Interviewer: A loop glutamate, ringed by binder side chains, marks this site on a nucleoside phosphorylase domain-containing protein from Gammaproteobacteria.

The target is: MNILTQAVAIVKKILIYIAMQSEAQPIIDELNFEETSILNPALPMKTYTGVSSKHSYFLVTGGKSSMYGVDNVGTEPAAVGLQAALQFFDADLVINAGTAGGWQSKGAQIADVYLGKSPVRYHDHRIPIPTFEAYGKGSYPCIETAELAQLLNLKRGYISTSNSLDFNTDCSRLMEENKADCKEMEAAALAWICHLYAKPFLPIKAITDFVDHEHPTAEQFQENLAKTCLALKDAFVKILNNL

The starting 67-residue minibinder is: SRAERAFAEEARRLRRKYRDVEIAIIARKGDSVIAYVRARDEDGRVVLIRLAYDEKTDRLRVRRLKR

How do they meet?

Designer: Every structure and binding effect here comes from calculation rather than experiment. That glutamate, target E34, forms salt bridges with binder K29 and R50 and a hydrogen bond with binder Y36. Binder R28 pairs backbones with target S37, while binder R38 hydrogen bonds to the target's S52 to S56 stretch. Binder I25, A27, Y36 and L48 cover a patch that includes target T36, T49, V51 and F89. Each candidate is compared with the best design so far, the parent sequence.

Interviewer: The first candidate makes K66P and R67N in the binder's tail, where neither residue has a lasting target contact. What happens?

Designer: It outperforms the start in silico and becomes the parent sequence. N67 grazes target S53, binder Y36 gains contact with target G50, and binder A24 loses its backbone hydrogen bond to target S56. These shifts don't clearly explain the gain.

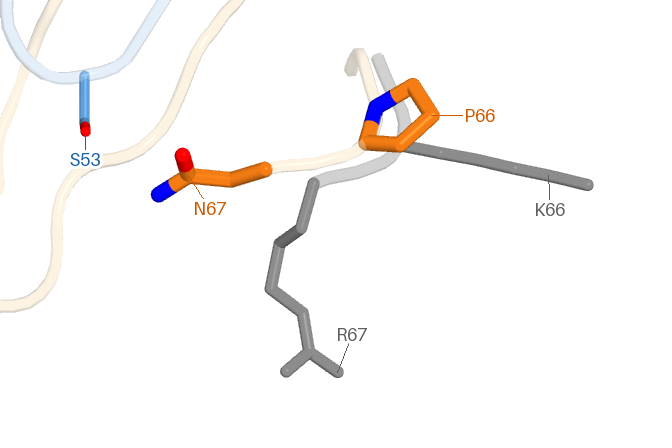
R67N and K66P near target S53, with old side chains gray, new ones orange and target residues blue. Only one of the repeated predictions is pictured each time, with dashes for its possible hydrogen bonds; some don't hold up in repeat predictions, and the text doesn't count them.

Interviewer: What about R28F and R50Y? R28, on the first strand, pairs with target S37, and R50, on the third, bridges to target E34.

Designer: This candidate underperforms badly in silico, with no reliable placement on the target. Tyrosine cannot replace the charge facing E34, a plausible cause, though R28F may contribute.

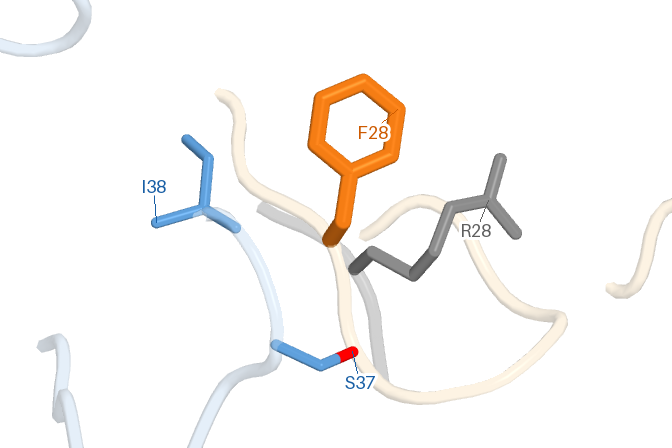
R28F beside target S37 and I38.

Interviewer: Next come I25L, R38N and R50T. I25 rests against target T49 and F89, second-strand R38 bonds to the backbone of target S52, S53 and H55, and R50 meets target E34.

Designer: Together they underperform by a wide margin in silico, leaving the binding mode uncertain. Asparagine and threonine are short and neutral, so they probably cannot do the arginines' jobs.

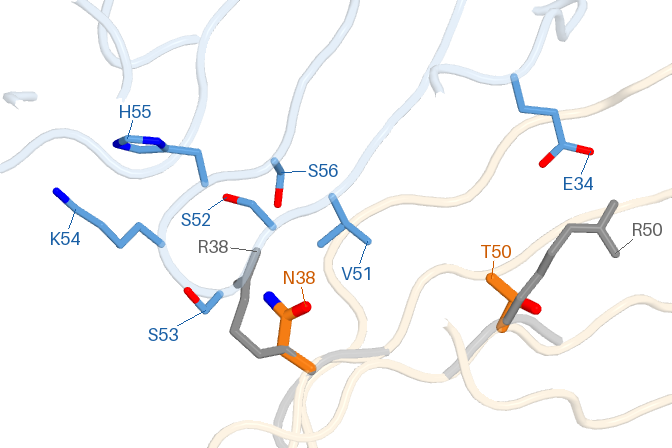
R38N and R50T, overlaid on the parent's pose, with target E34 and V51 through S56.

Interviewer: Suppose R50T comes with just N67Q, changing a partner of target E34 and the tail residue that brushes target S53.

Designer: In silico it falls far short of the parent sequence, and no convincing complex emerges. Since the tail edit is mild and peripheral, the missing salt bridge is the likelier cause.

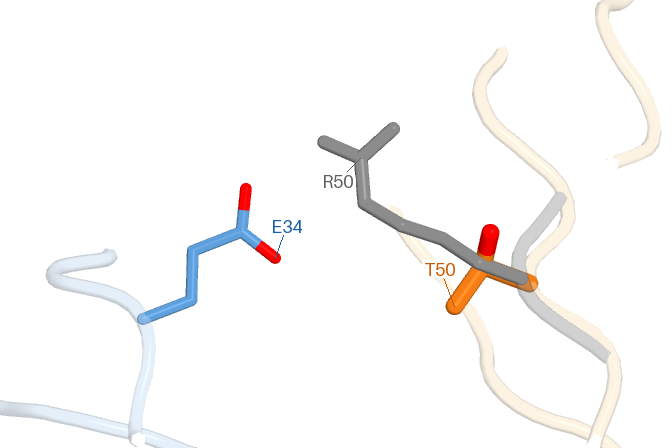
R50T, overlaid on the parent's pose, with target E34.

Interviewer: How do A27V and R28H fare? On the first strand, A27 nestles against target T36 and I38, and R28 pairs with target S37.

Designer: They strongly underperform in silico. H28 keeps the backbone pairing and touches target I38, V27 meets target T36 and T49, and binder I25 loses T49. A branched valine may crowd this close approach, but the edits aren't separated.

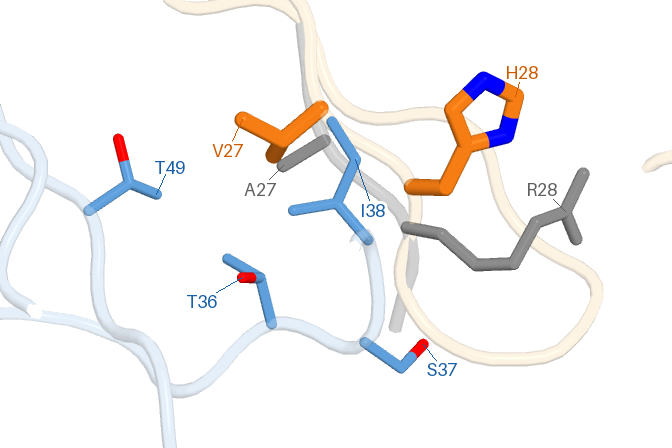
A27V and R28H with target T36, S37, I38 and T49.

Interviewer: And A27M with Y36K? A27 touches target T36 and I38, while second-strand Y36 bonds to target E34 and lies across T49, G50 and V51.

Designer: The pair underperforms heavily in silico. K36 forms a salt bridge with target E34 and keeps V51, but leaves T49 and G50. M27 touches target T49 instead of the alanine's partners. The new charge apparently cannot offset losing the ring, enlarging position 27, or both.

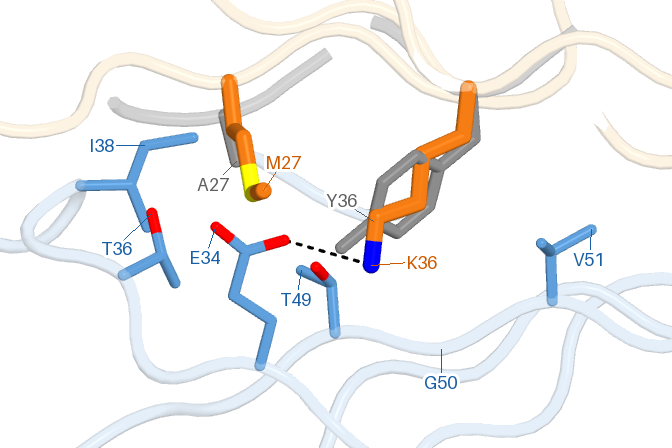
Y36K and A27M with target E34, T36, I38 and T49 through V51.

Interviewer: K29R and R50K swap lysine and arginine at binder positions that bridge to target E34. What follows?

Designer: A large drop, as the candidate underperforms in silico and has no dependable docking arrangement. Both charges remain, so reach and hydrogen bond geometry probably matter at one or both positions.

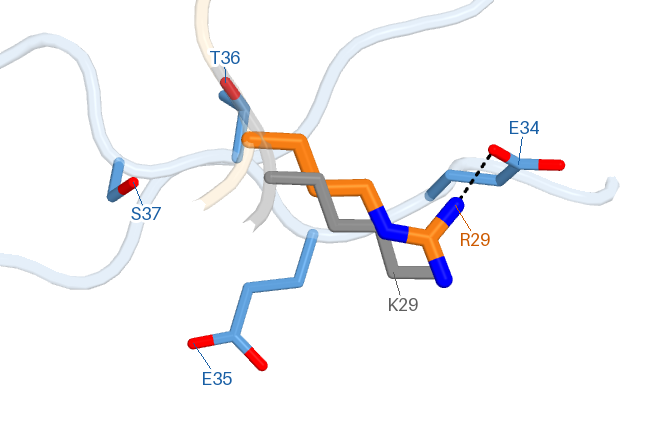
K29R beside target E34 through S37.

Interviewer: Then there are E22D and L48T. First-strand E22 skims target K12, and third-strand L48 leans on target V51 and S52.

Designer: That candidate underperforms severely in silico, with its position on the target unresolved. Threonine is shorter and more polar than leucine and may leave target V51 uncovered, although E22D cannot be excluded.

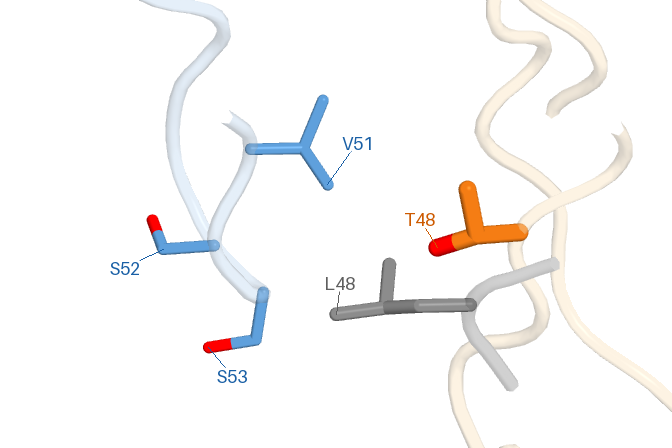
L48T with target V51, S52 and S53.

Interviewer: What of I25L, A39M and R59E? I25 contacts target T49 and F89, while A39 and R59, on the second and fourth strands, have no regular target partner.

Designer: This combination outperforms the parent sequence in silico, and all three edits carry forward. L25 keeps the same partners, and M39 and E59 stay out of contact. Binder A24 regains its bond to target S56, and binder Y36 adds one to target T49 while leaving G50. Binder R28 loses a bond to target S37 but stays paired with it. Leucine may seat the sheet differently, though no single edit can take the credit.

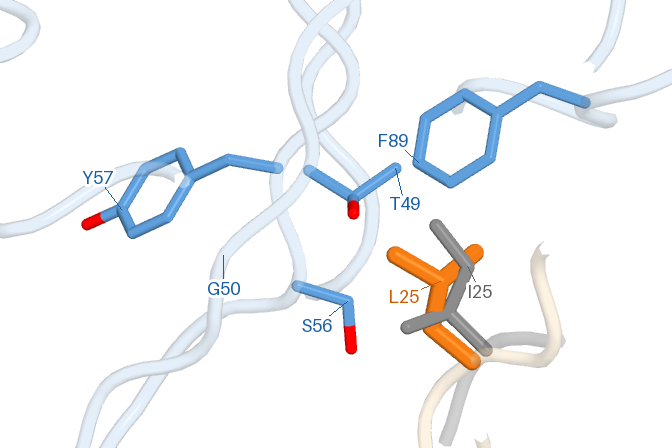
I25L among target T49, G50, S56, Y57 and F89.

Interviewer: Now take L25G, Y36K and N67R. L25 covers target T49 and F89, Y36 engages target E34, T49 and V51, and N67 brushes target S53.

Designer: In silico, they greatly underperform the new parent sequence. G25 and R67 make no lasting contact, and binder A27 loses target I38. K36 still reaches target E34, T49 and V51, so lost hydrophobic bulk is a likely cause. Glycine may also loosen the strand.

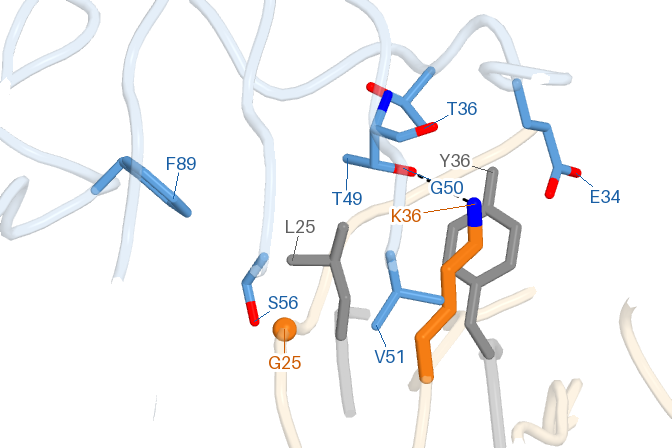
Y36K and L25G with target E34, T49, V51 and F89.

Interviewer: How about K29N, R38T and L48Q? K29 bridges to target E34, R38 holds the backbone around target S53, and L48 sits on target V51 and S52.

Designer: They underperform sharply in silico, yielding no trustworthy complex. Two positive charges and a hydrophobic side chain disappear together, and any of those losses could be responsible.

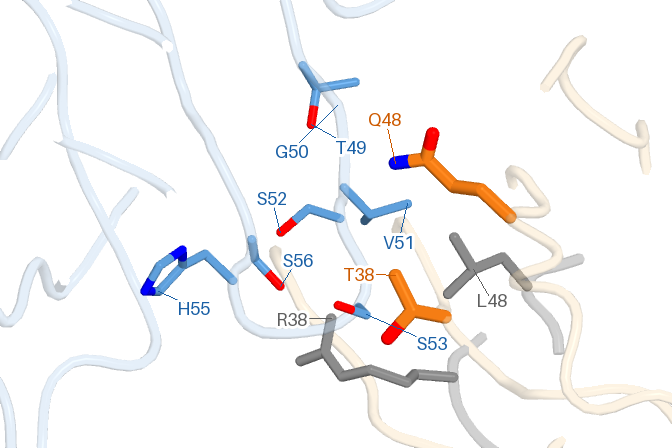
R38T and L48Q with target T49 through S53, H55 and S56.

Interviewer: Another candidate has A24L, A27V and N67R. The first-strand backbone at A24 bonds to target S56, A27 now touches target T36, I38 and T49, and N67 grazes target S53.

Designer: It underperforms by a long way in silico. L24 meets target V51 and loses the S56 bond, V27 keeps only target T36, and R67 is out of contact. Binder Y36 stops resting on target T49, and binder R38 loses the backbone of target S52 and H55. Larger side chains may be propping the surfaces apart.

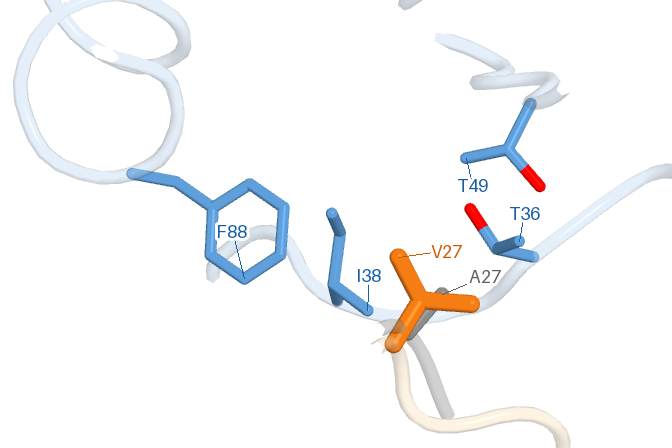
A27V with target T36, I38, T49 and F88.

Interviewer: What do K29S and R38Y do, given that K29 pairs with target E34 and R38 with the backbone of target S52, S53 and H55?

Designer: The result underperforms markedly in silico, and the binder finds no clear seat. Arginine can donate hydrogen bonds to several backbone carbonyls at once, which tyrosine cannot. That may explain it, as may the charge lost at 29.

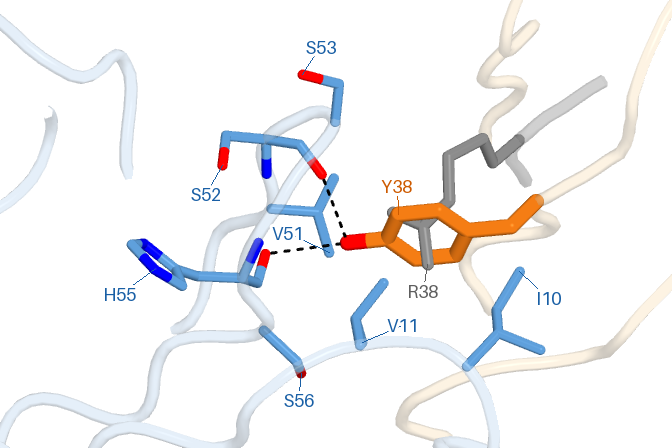
R38Y with target I10, V11, S52, S53 and H55.

Interviewer: E9R is in the binder's helix and I26T on its first strand. Neither original residue keeps contact with the target.

Designer: This one roughly matches the parent sequence in silico and isn't carried forward. The new residues also stay clear of the target, which probably explains the tie.

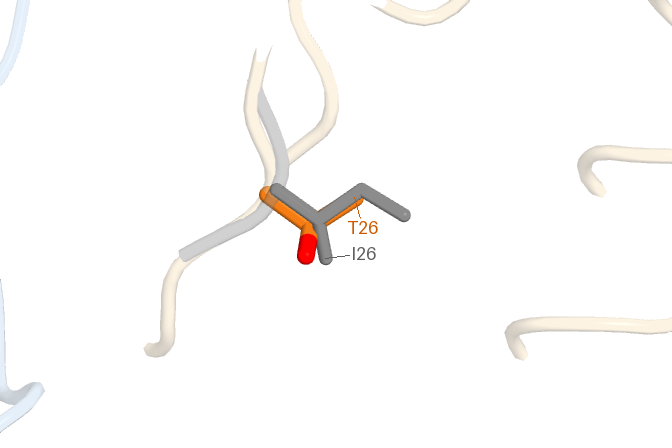
I26T, with no target residue near enough to draw.

Interviewer: Consider I34S, Y36F and L65M. Second-strand I34 lightly touches target E34, Y36 bonds to target E34 and T49, and tail residue L65 skims target V51.

Designer: The set underperforms steeply in silico, without a credible bound arrangement. Phenylalanine lacks the hydroxyl behind tyrosine's hydrogen bonds, a reasonable suspect, but serine could also weaken the strand.

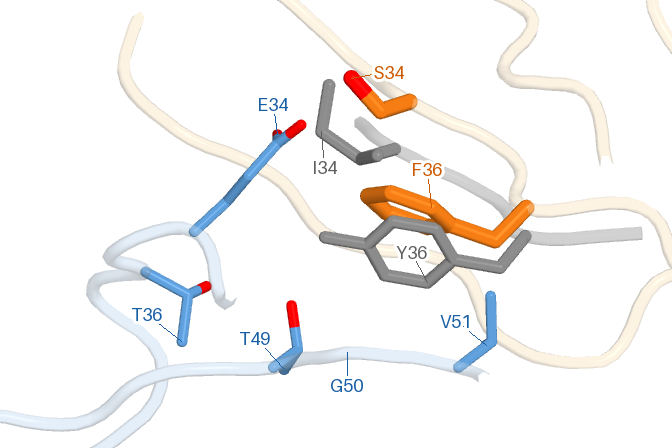
Y36F and I34S with target E34, T36 and T49 through V51.

Interviewer: And Y36F alongside R38Y and R50K? Y36 and R50 share target E34, while R38 holds the loop around target S53.

Designer: In silico this also underperforms drastically, and its placement is uncertain. Polar contacts on both sides of the site are probably disturbed, so the individual costs can't be told apart.

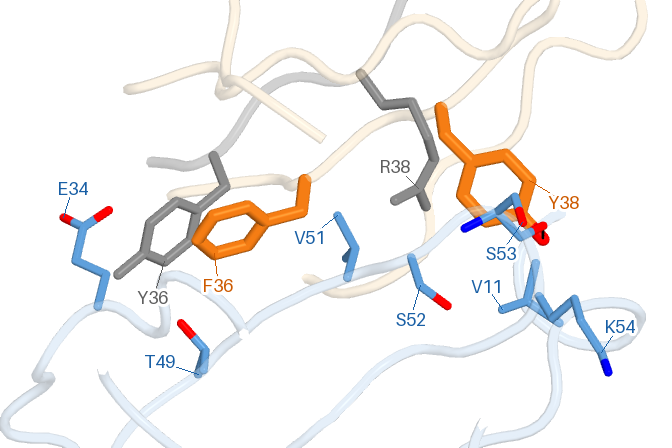
R38Y and Y36F with target E34, T49 and V51 through K54.

Interviewer: What happens with A11V in the helix, S32D on the second strand and D58G on the fourth? None of the old residues has a persistent target contact.

Designer: The candidate outperforms the parent sequence in silico and replaces it. The new residues make no steady contact either, so the interface doesn't explain the gain.

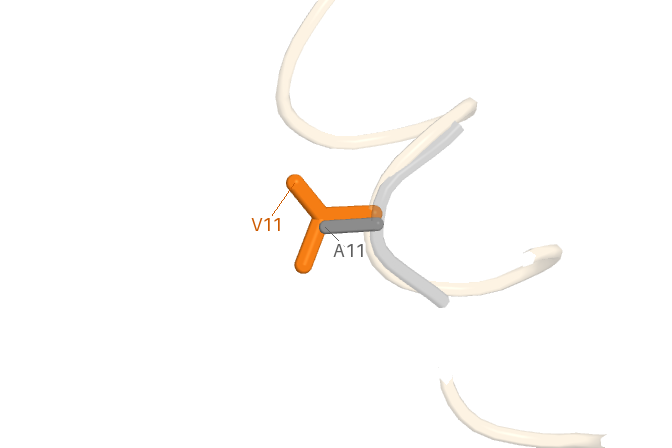
A11V, with no target residue within drawing range.

Interviewer: Which design comes out best overall?

Designer: That one, carrying A11V, I25L, S32D, A39M, D58G, R59E, K66P and R67N. It far outperforms the start in silico, with a confidently predicted interface.

Its sequence is: SRAERAFAEEVRRLRRKYRDVEIALIARKGDDVIAYVRMRDEDGRVVLIRLAYDEKTGELRVRRLPN

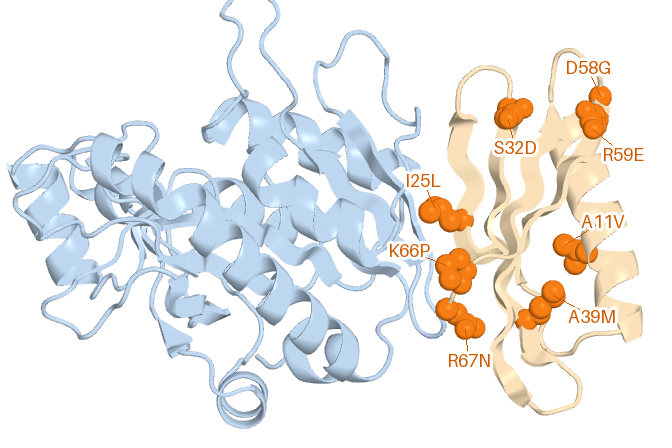
The final complex, with the target pale blue, the binder pale orange and side chains that differ from the start as orange spheres.

Interviewer: So what does this target want from a binder?

Designer: The predictions favor surrounding target E34 with binder K29, R50 and Y36, whose ring also covers target T49 and V51. They favor arginine at binder position 38 for the backbone of target S52, S53 and H55, and backbone pairing between binder R28 and target S37. In between, they favor leucine or isoleucine at binder position 25 against target T49 and F89, leucine at 48 against target V51, and small alanines at 24 and 27.

The modelled results argue against enlarging those alanines, trimming the hydrophobic side chains, or replacing the tyrosine and the charged contacts, even with close relatives. Because every candidate combines edits, these preferences are inferences. The candidates with improved predicted binding all keep this interface chemistry and mostly change positions outside it.